# Designing a minibinder against an SCP1.201-like deaminase

The target is an SCP1.201-like deaminase from Pseudonocardiaceae, possibly one domain of a larger protein. The site is a face of β-strands and their adjoining loops, mixing hydrophobic side chains with several arginines.

Target sequence: MHGRWVGPDGTAHAIVSGHDDVLTPRVNNVLREAGCPMLPASTAADVELKLAVLMRDSGIRHAIVVTNNTPCQGPLGCDTLLPVVLPEGYALTVYGPNNYRRTFRGGAEPWWR

The binder has 74 residues, forming an N-terminal loop and two helices.

Starting design: DNNQPPAIDMLPIDEDYLEEYLRFYKRAIKVLKELVKENEKDKKKKGFVKALKRAIKDLKIVVKILKKRIKARQ

The two are predicted to dock like this:
Amino acid sequence: MHGRWVGPDGTAHAIVSGHDDVLTPRVNNVLREAGCPMLPASTAADVELKLAVLMRDSGIRHAIVVTNNTPCQGPLGCDTLLPVVLPEGYALTVYGPNNYRRTFRGGAEPWWR
Amino acid sequence: DNNQPPAIDMLPIDEDYLEEYLRFYKRAIKVLKELVKENEKDKKKKGFVKALKRAIKDLKIVVKILKKRIKARQ
Repeated sequence: MHGRWVGPDGTAHAIVSGHDDVLTPRVNNVLREAGCPMLPASTAADVELKLAVLMRDSGIRHAIVVTNNTPCQGPLGCDTLLPVVLPEGYALTVYGPNNYRRTFRGGAEPWWR
Repeated sequence: DNNQPPAIDMLPIDEDYLEEYLRFYKRAIKVLKELVKENEKDKKKKGFVKALKRAIKDLKIVVKILKKRIKARQ
């Protein structure tokens, strides 16, 4: 599973699924600070959430990612957690297979609160 | 039936960011076109290339909307 993303610097970046020694712990720490009751999240190794925390930590307010997957759903799915991990004013547009397109805007309250 | 909504969710909520988004999306179109060229002959990546092309199509629409909104504010 892999993705390519574009941010404000106008270059393409590769990103792949799987544990990242920096990004995956950062995802779980953001969720912990938000009070998430079910940690570690298996989705913390997913492309979308790793990119979201990279955006958060680097000040990248908007990006587009094209992946070969659709964001998983559920209480800890990327579709649920992207708005929590992304700060208010941040946005990530995800393109995937089967005509998937969605823009996730940050600043959402998590469902557990 | 061609009722697919436009890519409206890709527009900035705050109109102070119109020019920033326009610059970003124009750069993104160029980058995504290069990715299409790099991947279009790989049969294992047909779905990926299809998604890239769809992103380019959406971005062209959004760029036109952004240009119109910026002009209307002058």

All structures and effects here are computed, not measured by experiment. Mutations are always in the binder, and each variant is built on and compared with the baseline, the best design so far.

## The N-terminal loop and the helical face

Should we expect D9→A/I13→E/K45→Y to leave binding intact, or change it?

Prediction: Change it, for the worse. E13 adds a salt bridge to target R105, and A9 keeps its backbone hydrogen bond there. However, position 9 stops touching target T103, and binder E20 loses its hydrogen bond to target H62. Position 45 has no steady contact either way.

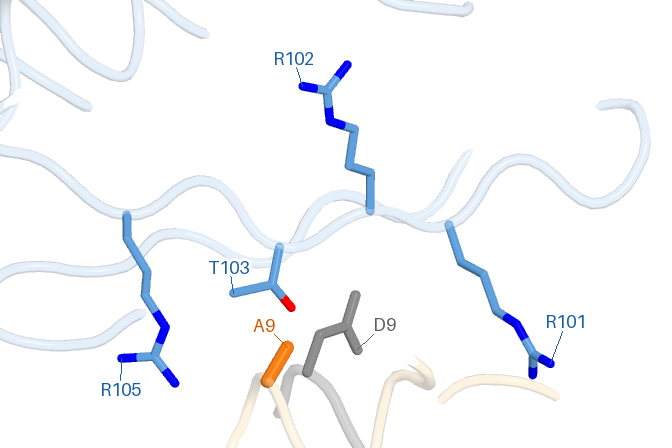
D9→A near target T103 and R105, with the old side chain gray, the new one orange and target residues blue. Dashes in these pictures mark polar contacts in a single prediction; the text follows the consensus of the predictions, so the two can differ.

Should we expect A7→D/F24→I/A55→M to boost binding?

Prediction: No, expect a steep decline. The binder can no longer be placed reliably. In the baseline, A7 has no steady partner, F24 covers target V6, G7, H62, A63 and I64, and A55 lies against target Y95. Isoleucine may cover too little, or methionine may crowd the tyrosine.

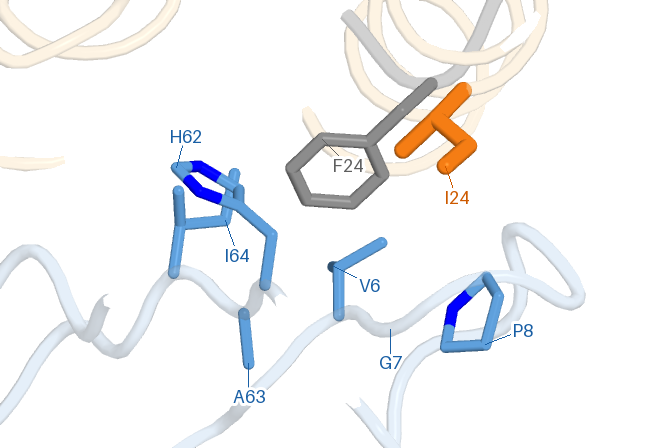
F24→I beside target V6, G7, H62 and I64.

Does Y21→G/D58→N/L59→I leave the binder binding better or worse than the baseline?

Prediction: Far worse, with no dependable model of the complex. Glycine removes the ring resting on target H62 and tends to weaken helices. Asparagine cannot reproduce D58's salt bridge to target R101, and isoleucine reshapes the side chain facing target I64. Any of these could contribute.

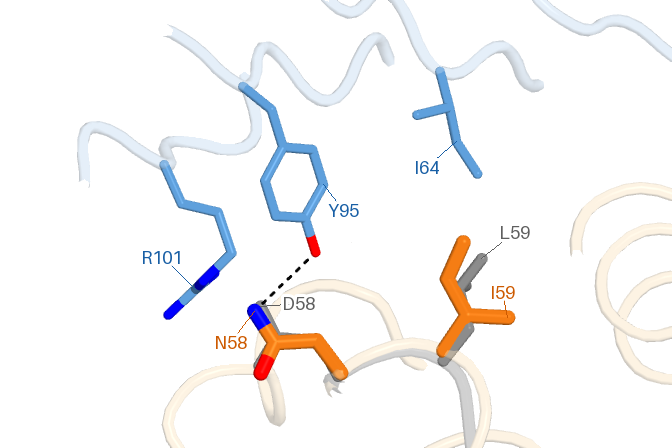
D58→N/L59→I near target I64, Y95 and R101.

Will I13→V/V31→L/R54→K preserve binding, or alter it?

Prediction: Alter it, for the worse. V13 still touches target R105. L31 keeps target V6, G10 and T11 but loses A12, while position 54 moves from target N99 to Y95. These modest shifts do not clearly explain the decline.

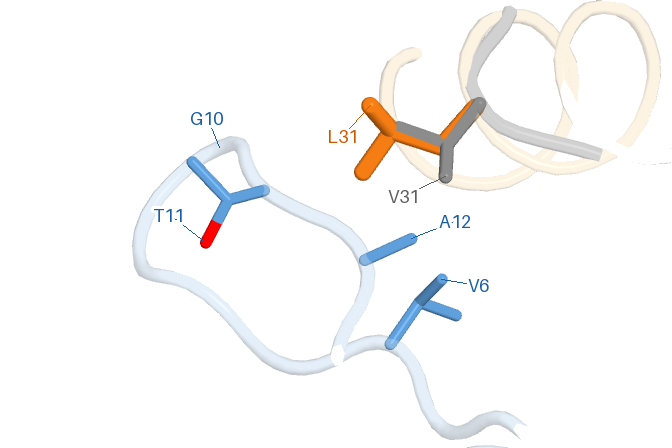
V31→L beside target V6, G10, T11 and A12.

Is M10→T/I13→Y/E20→T likely to strengthen binding?

Prediction: No, expect a large drop. The binder shifts, and position 13 moves from target R105 to H62, which T20 no longer holds. Position 10, already peripheral, now only grazes target R105. Despite some new contacts, binder L11 loses its backbone hydrogen bond to target R105, and binder F24 leaves target A63 and I64.

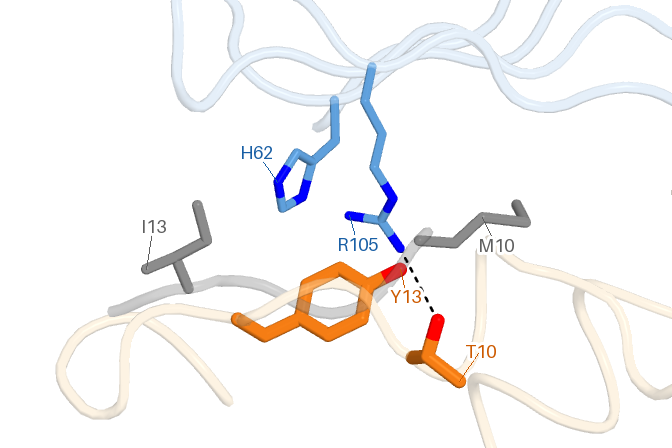
M10→T/I13→Y near target H62 and R105, with the old binder laid onto the new pose.

## The helices against target V6, I64 and Y95

With L32→F/A55→F/L59→I, does the binder hold the target better or worse than the baseline does?

Prediction: Far worse, and no convincing arrangement emerges. L32 only brushes target V6 and V66 in the baseline, while A55 and L59 meet target Y95 and I64. Two added rings may be more than the space between helices and strands can hold.

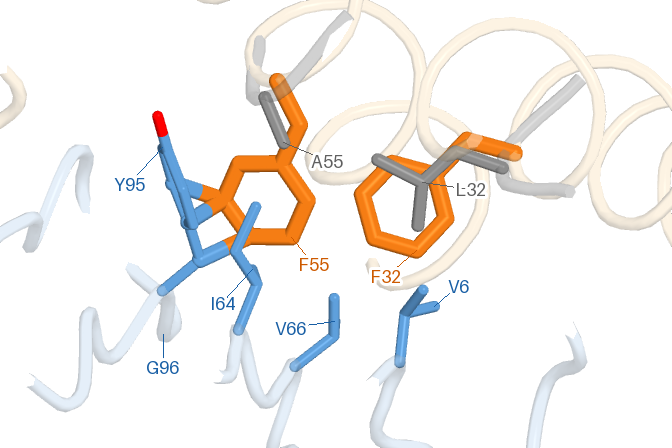
L32→F/A55→F near target V6, I64, V66 and Y95.

Should R54→K/A55→Y/L59→W leave binding as it is, or change it?

Prediction: Change it, much for the worse. The binder's placement is again uncertain. Lysine keeps the charge beside target N99, but large rings replace the side chains facing target Y95 and I64. Every enlargement of A55 has accompanied a large decline, suggesting limited room there, though none is tested alone.

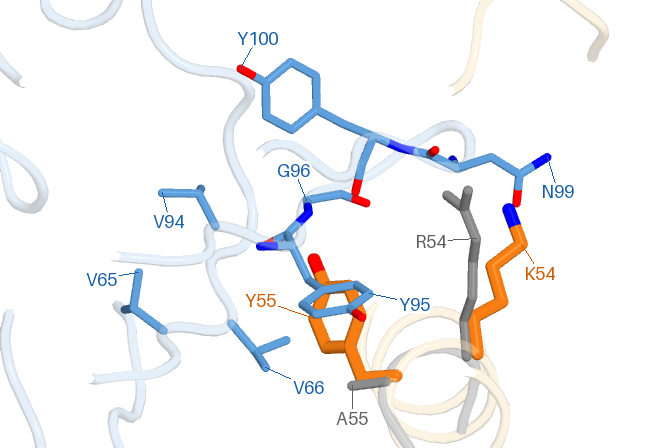
A55→Y/R54→K near target Y95, G96 and N99, with the variant laid onto the earlier design's pose.

Can we expect a boost from M10→F/A28→Q/V31→L?

Prediction: No, expect a sharp decline, with no trustworthy bound structure. M10 and A28 make only glancing contacts in the baseline, while V31 sits against target V6 and the loop that follows it. Lengthening both 28 and 31 may push helix 1 away from that surface.

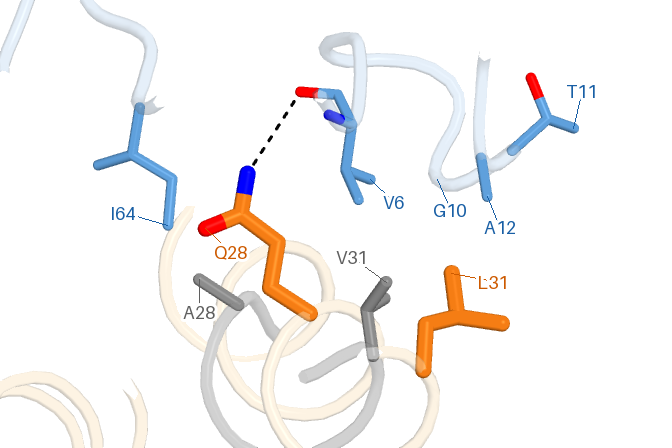
V31→L/A28→Q near target V6, G10, T11, A12 and I64.

## The loop and helix 1, from target R4 to T103

Is binding better or worse with D9→A/Y17→E/N39→Y?

Prediction: Better, and this variant becomes the baseline. N39 had no steady partner, whereas the longer Y39 hydrogen-bonds to target R4. Neither A9 nor E17 holds the target, although D9 met its T103 and R105, and Y17 grazed its R61.

The loop rearranges. Binder I8 now touches target T93 and forms a backbone hydrogen bond to T103, while the bonds from binder L11 to target R105 and binder E20 to target H62 disappear. D9→A also appeared in a losing variant, and no single mutation can claim the gain.

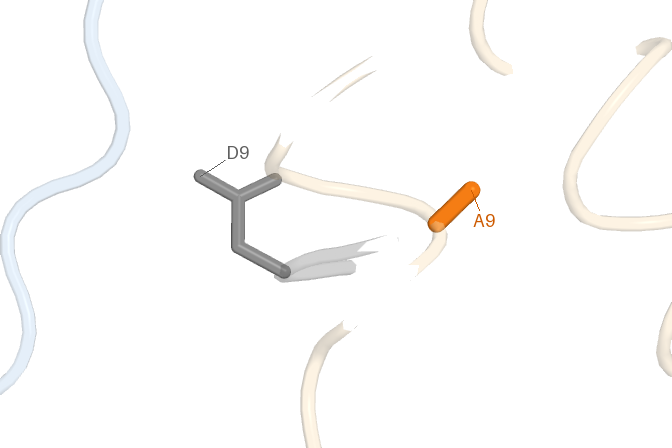
D9→A, with the old binder laid onto the new pose and no target residue close enough to draw.

Should we expect A7→L/I8→V/F24→P to leave binding intact, or change it?

Prediction: Change it, greatly for the worse. The binder shifts, and neither L7 nor V8 holds the target, so I8's contacts with target I64, T93 and T103 are gone. P24 touches only target D9, giving up the ring's broad patch. Proline also lacks the backbone NH a helix needs, which may add to the damage.

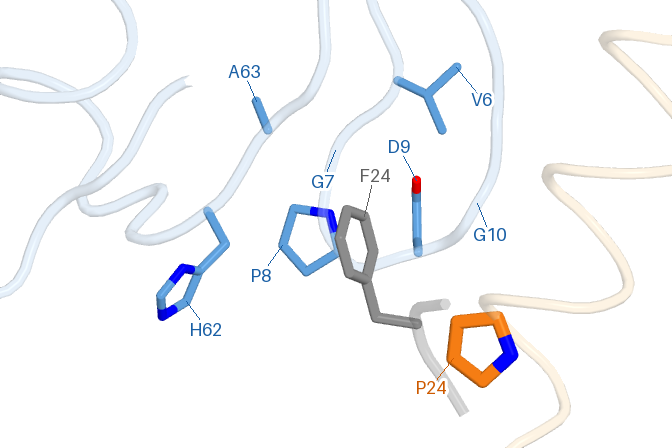
F24→P near target V6, G7, P8, D9 and H62.

Should F24→R/Y25→F/L52→F improve binding?

Prediction: No, expect a decline. R24 retains only target P8. Without its hydroxyl, F25 loses the hydrogen bond to target H62, and it also leaves I64. F52 adds target R4 to its V66 contact, but binder I8 lets go of target T93 and T103. Arginine seems a poor substitute on F24's largely nonpolar patch.

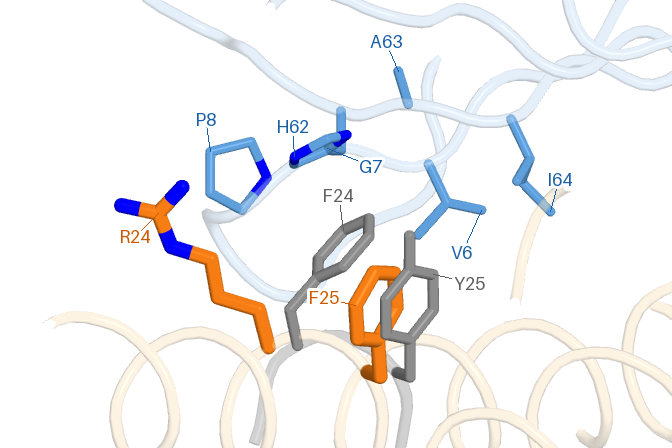
F24→R/Y25→F near target V6, P8, H62 and I64.

Does R27→Y/Y39→N/F48→Y bind better or worse than the baseline?

Prediction: Far worse. Y27 stays against target G10 but loses the hydrogen bond to target D9's backbone. Position 48, which touched target H2, R4, V66, T67 and N68, keeps only V66. N39 no longer bonds to target R4, and binder E38 loses its salt bridge there. Losing these three links to the arginine plausibly loosens this end of the interface.

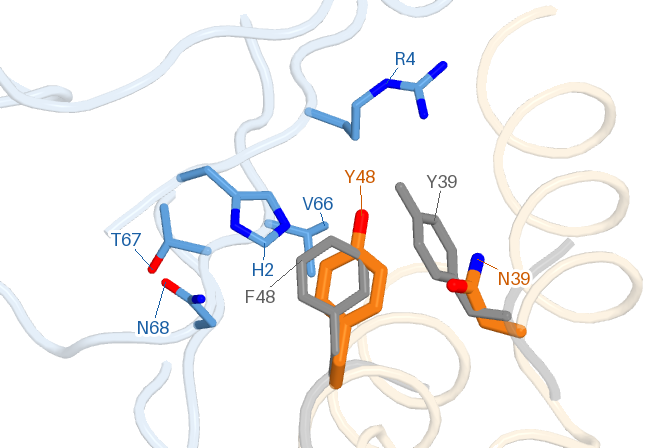
F48→Y/Y39→N near target H2, R4, V66, T67 and N68.

## The polar rim around target H62 and R101

Will I13→K/E38→L/R54→F keep binding steady, or change it?

Prediction: Change it, for the worse. F54 keeps the contacts with target Y95, N99 and R101 while removing a positive charge near R101. But L38 cannot form a salt bridge with target R4, and K13 leaves target H62. The binder's N-terminus gains backbone bonds to target R101 as its I8 releases target T93 and T103, apparently a poor trade.

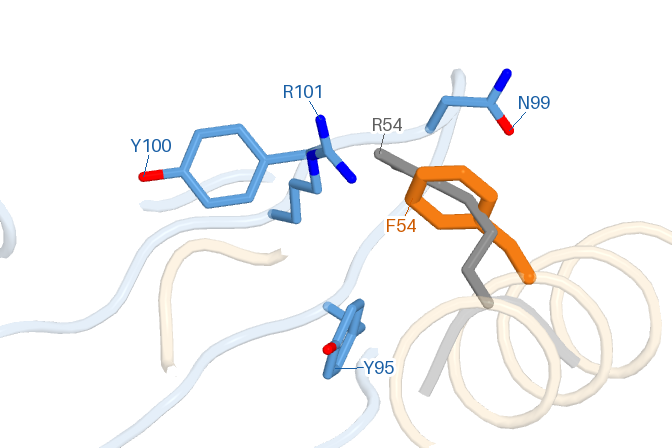
R54→F beside target Y95, N99 and R101.

Should we expect L11→A/F24→Q/D58→K to boost binding?

Prediction: No, expect a severe decline, with no reliable binding geometry. Alanine trims a leucine that touches target H62, A91, T103 and R105, and glutamine replaces the ring over target V6. Lysine reverses the charge facing target R101, probably turning attraction into repulsion.

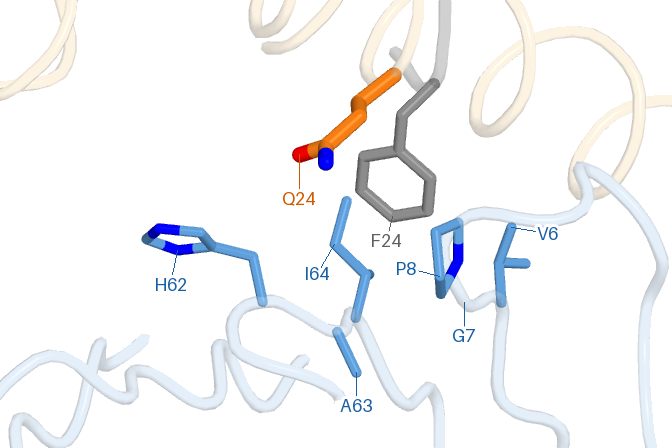
F24→Q near target V6, G7, P8, H62 and I64.

Does Y21→T/K50→R/L59→N leave binding better or worse?

Prediction: Worse. T21 still meets target H62, but R50 loses a faint contact with target N99, and N59 only skims target I64. Binder I8 again detaches from target T93 and T103, which may matter more than a new salt bridge from binder E17 to target R61.

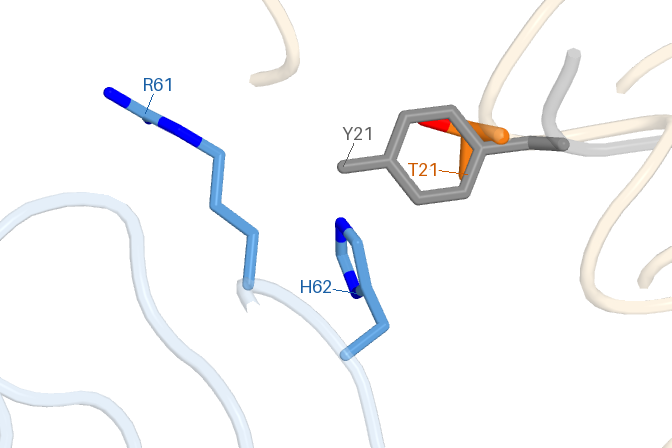
Y21→T beside target R61 and H62.

Should Y21→W/A28→S/R54→K preserve binding, or alter it?

Prediction: Alter it, for the worse. W21 reaches target R61 as well as H62, while binder I13 loses that histidine. The more polar S28 loosens against target V6. K54 gives up target N99 and keeps a positive charge near R101, so any repulsion there probably persists.

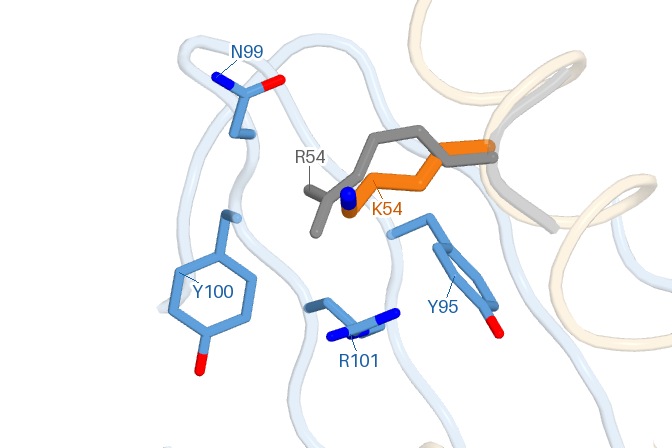
R54→K beside target Y95, N99 and R101.

Is V31→A/R54→N/L59→T likely to strengthen binding?

Prediction: Yes, a boost is likely, and this variant becomes the baseline. N54 stays against target Y95 and R101, sheds the like charge and hydrogen-bonds to target N99. A31 keeps target V6 and T11 but loses A12, and T59 only grazes target I64. The better polar match at 54 is a plausible cause, but it is not isolated.

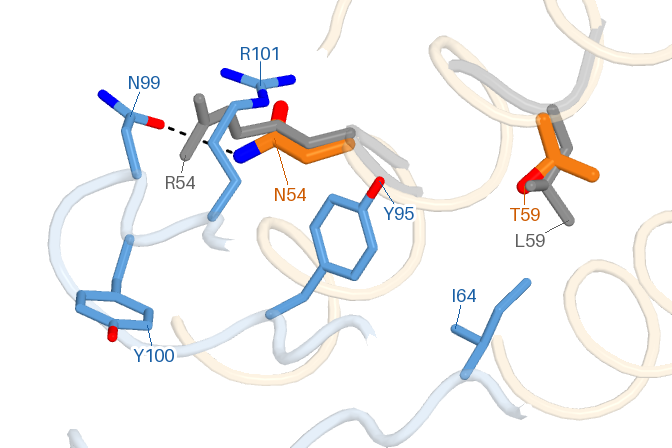
R54→N/L59→T near target I64, Y95, N99 and R101.

## What the target wants

The best design carries D9→A/Y17→E/V31→A/N39→Y/R54→N/L59→T. Its modelled interface is confident, and its predicted binding is far better than the starting design's.

Final design: DNNQPPAIAMLPIDEDELEEYLRFYKRAIKALKELVKEYEKDKKKKGFVKALKNAIKDTKIVVKILKKRIKARQ

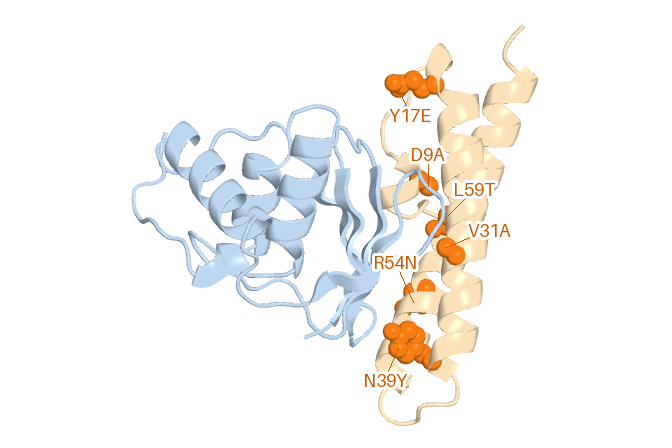
The final complex, with the target pale blue, the binder pale orange and side chains that differ from the start as orange spheres.

Because mutations always come in groups, these preferences are inferences. The predictions favor a hydrophobic center: binder F24 over target V6 and H62, and binder F48 and L52 against target V66. Tyrosines at binder positions 21 and 25 meet target H62, while the loop's I8, L11 and I13 lie across target T103, R105 and H62. Small side chains are favored at binder positions 28, 31 and 55, and position 59 tolerates threonine.

At the edges, the predictions favor complementary polar groups: binder E38 and Y39 for target R4, binder D58 for target Y95 and R101, and neutral binder N54 for target N99. They argue against replacing F24, enlarging A55, placing positive charge beside target R101, or gaining peripheral contacts at the cost of the loop's hold on target T103.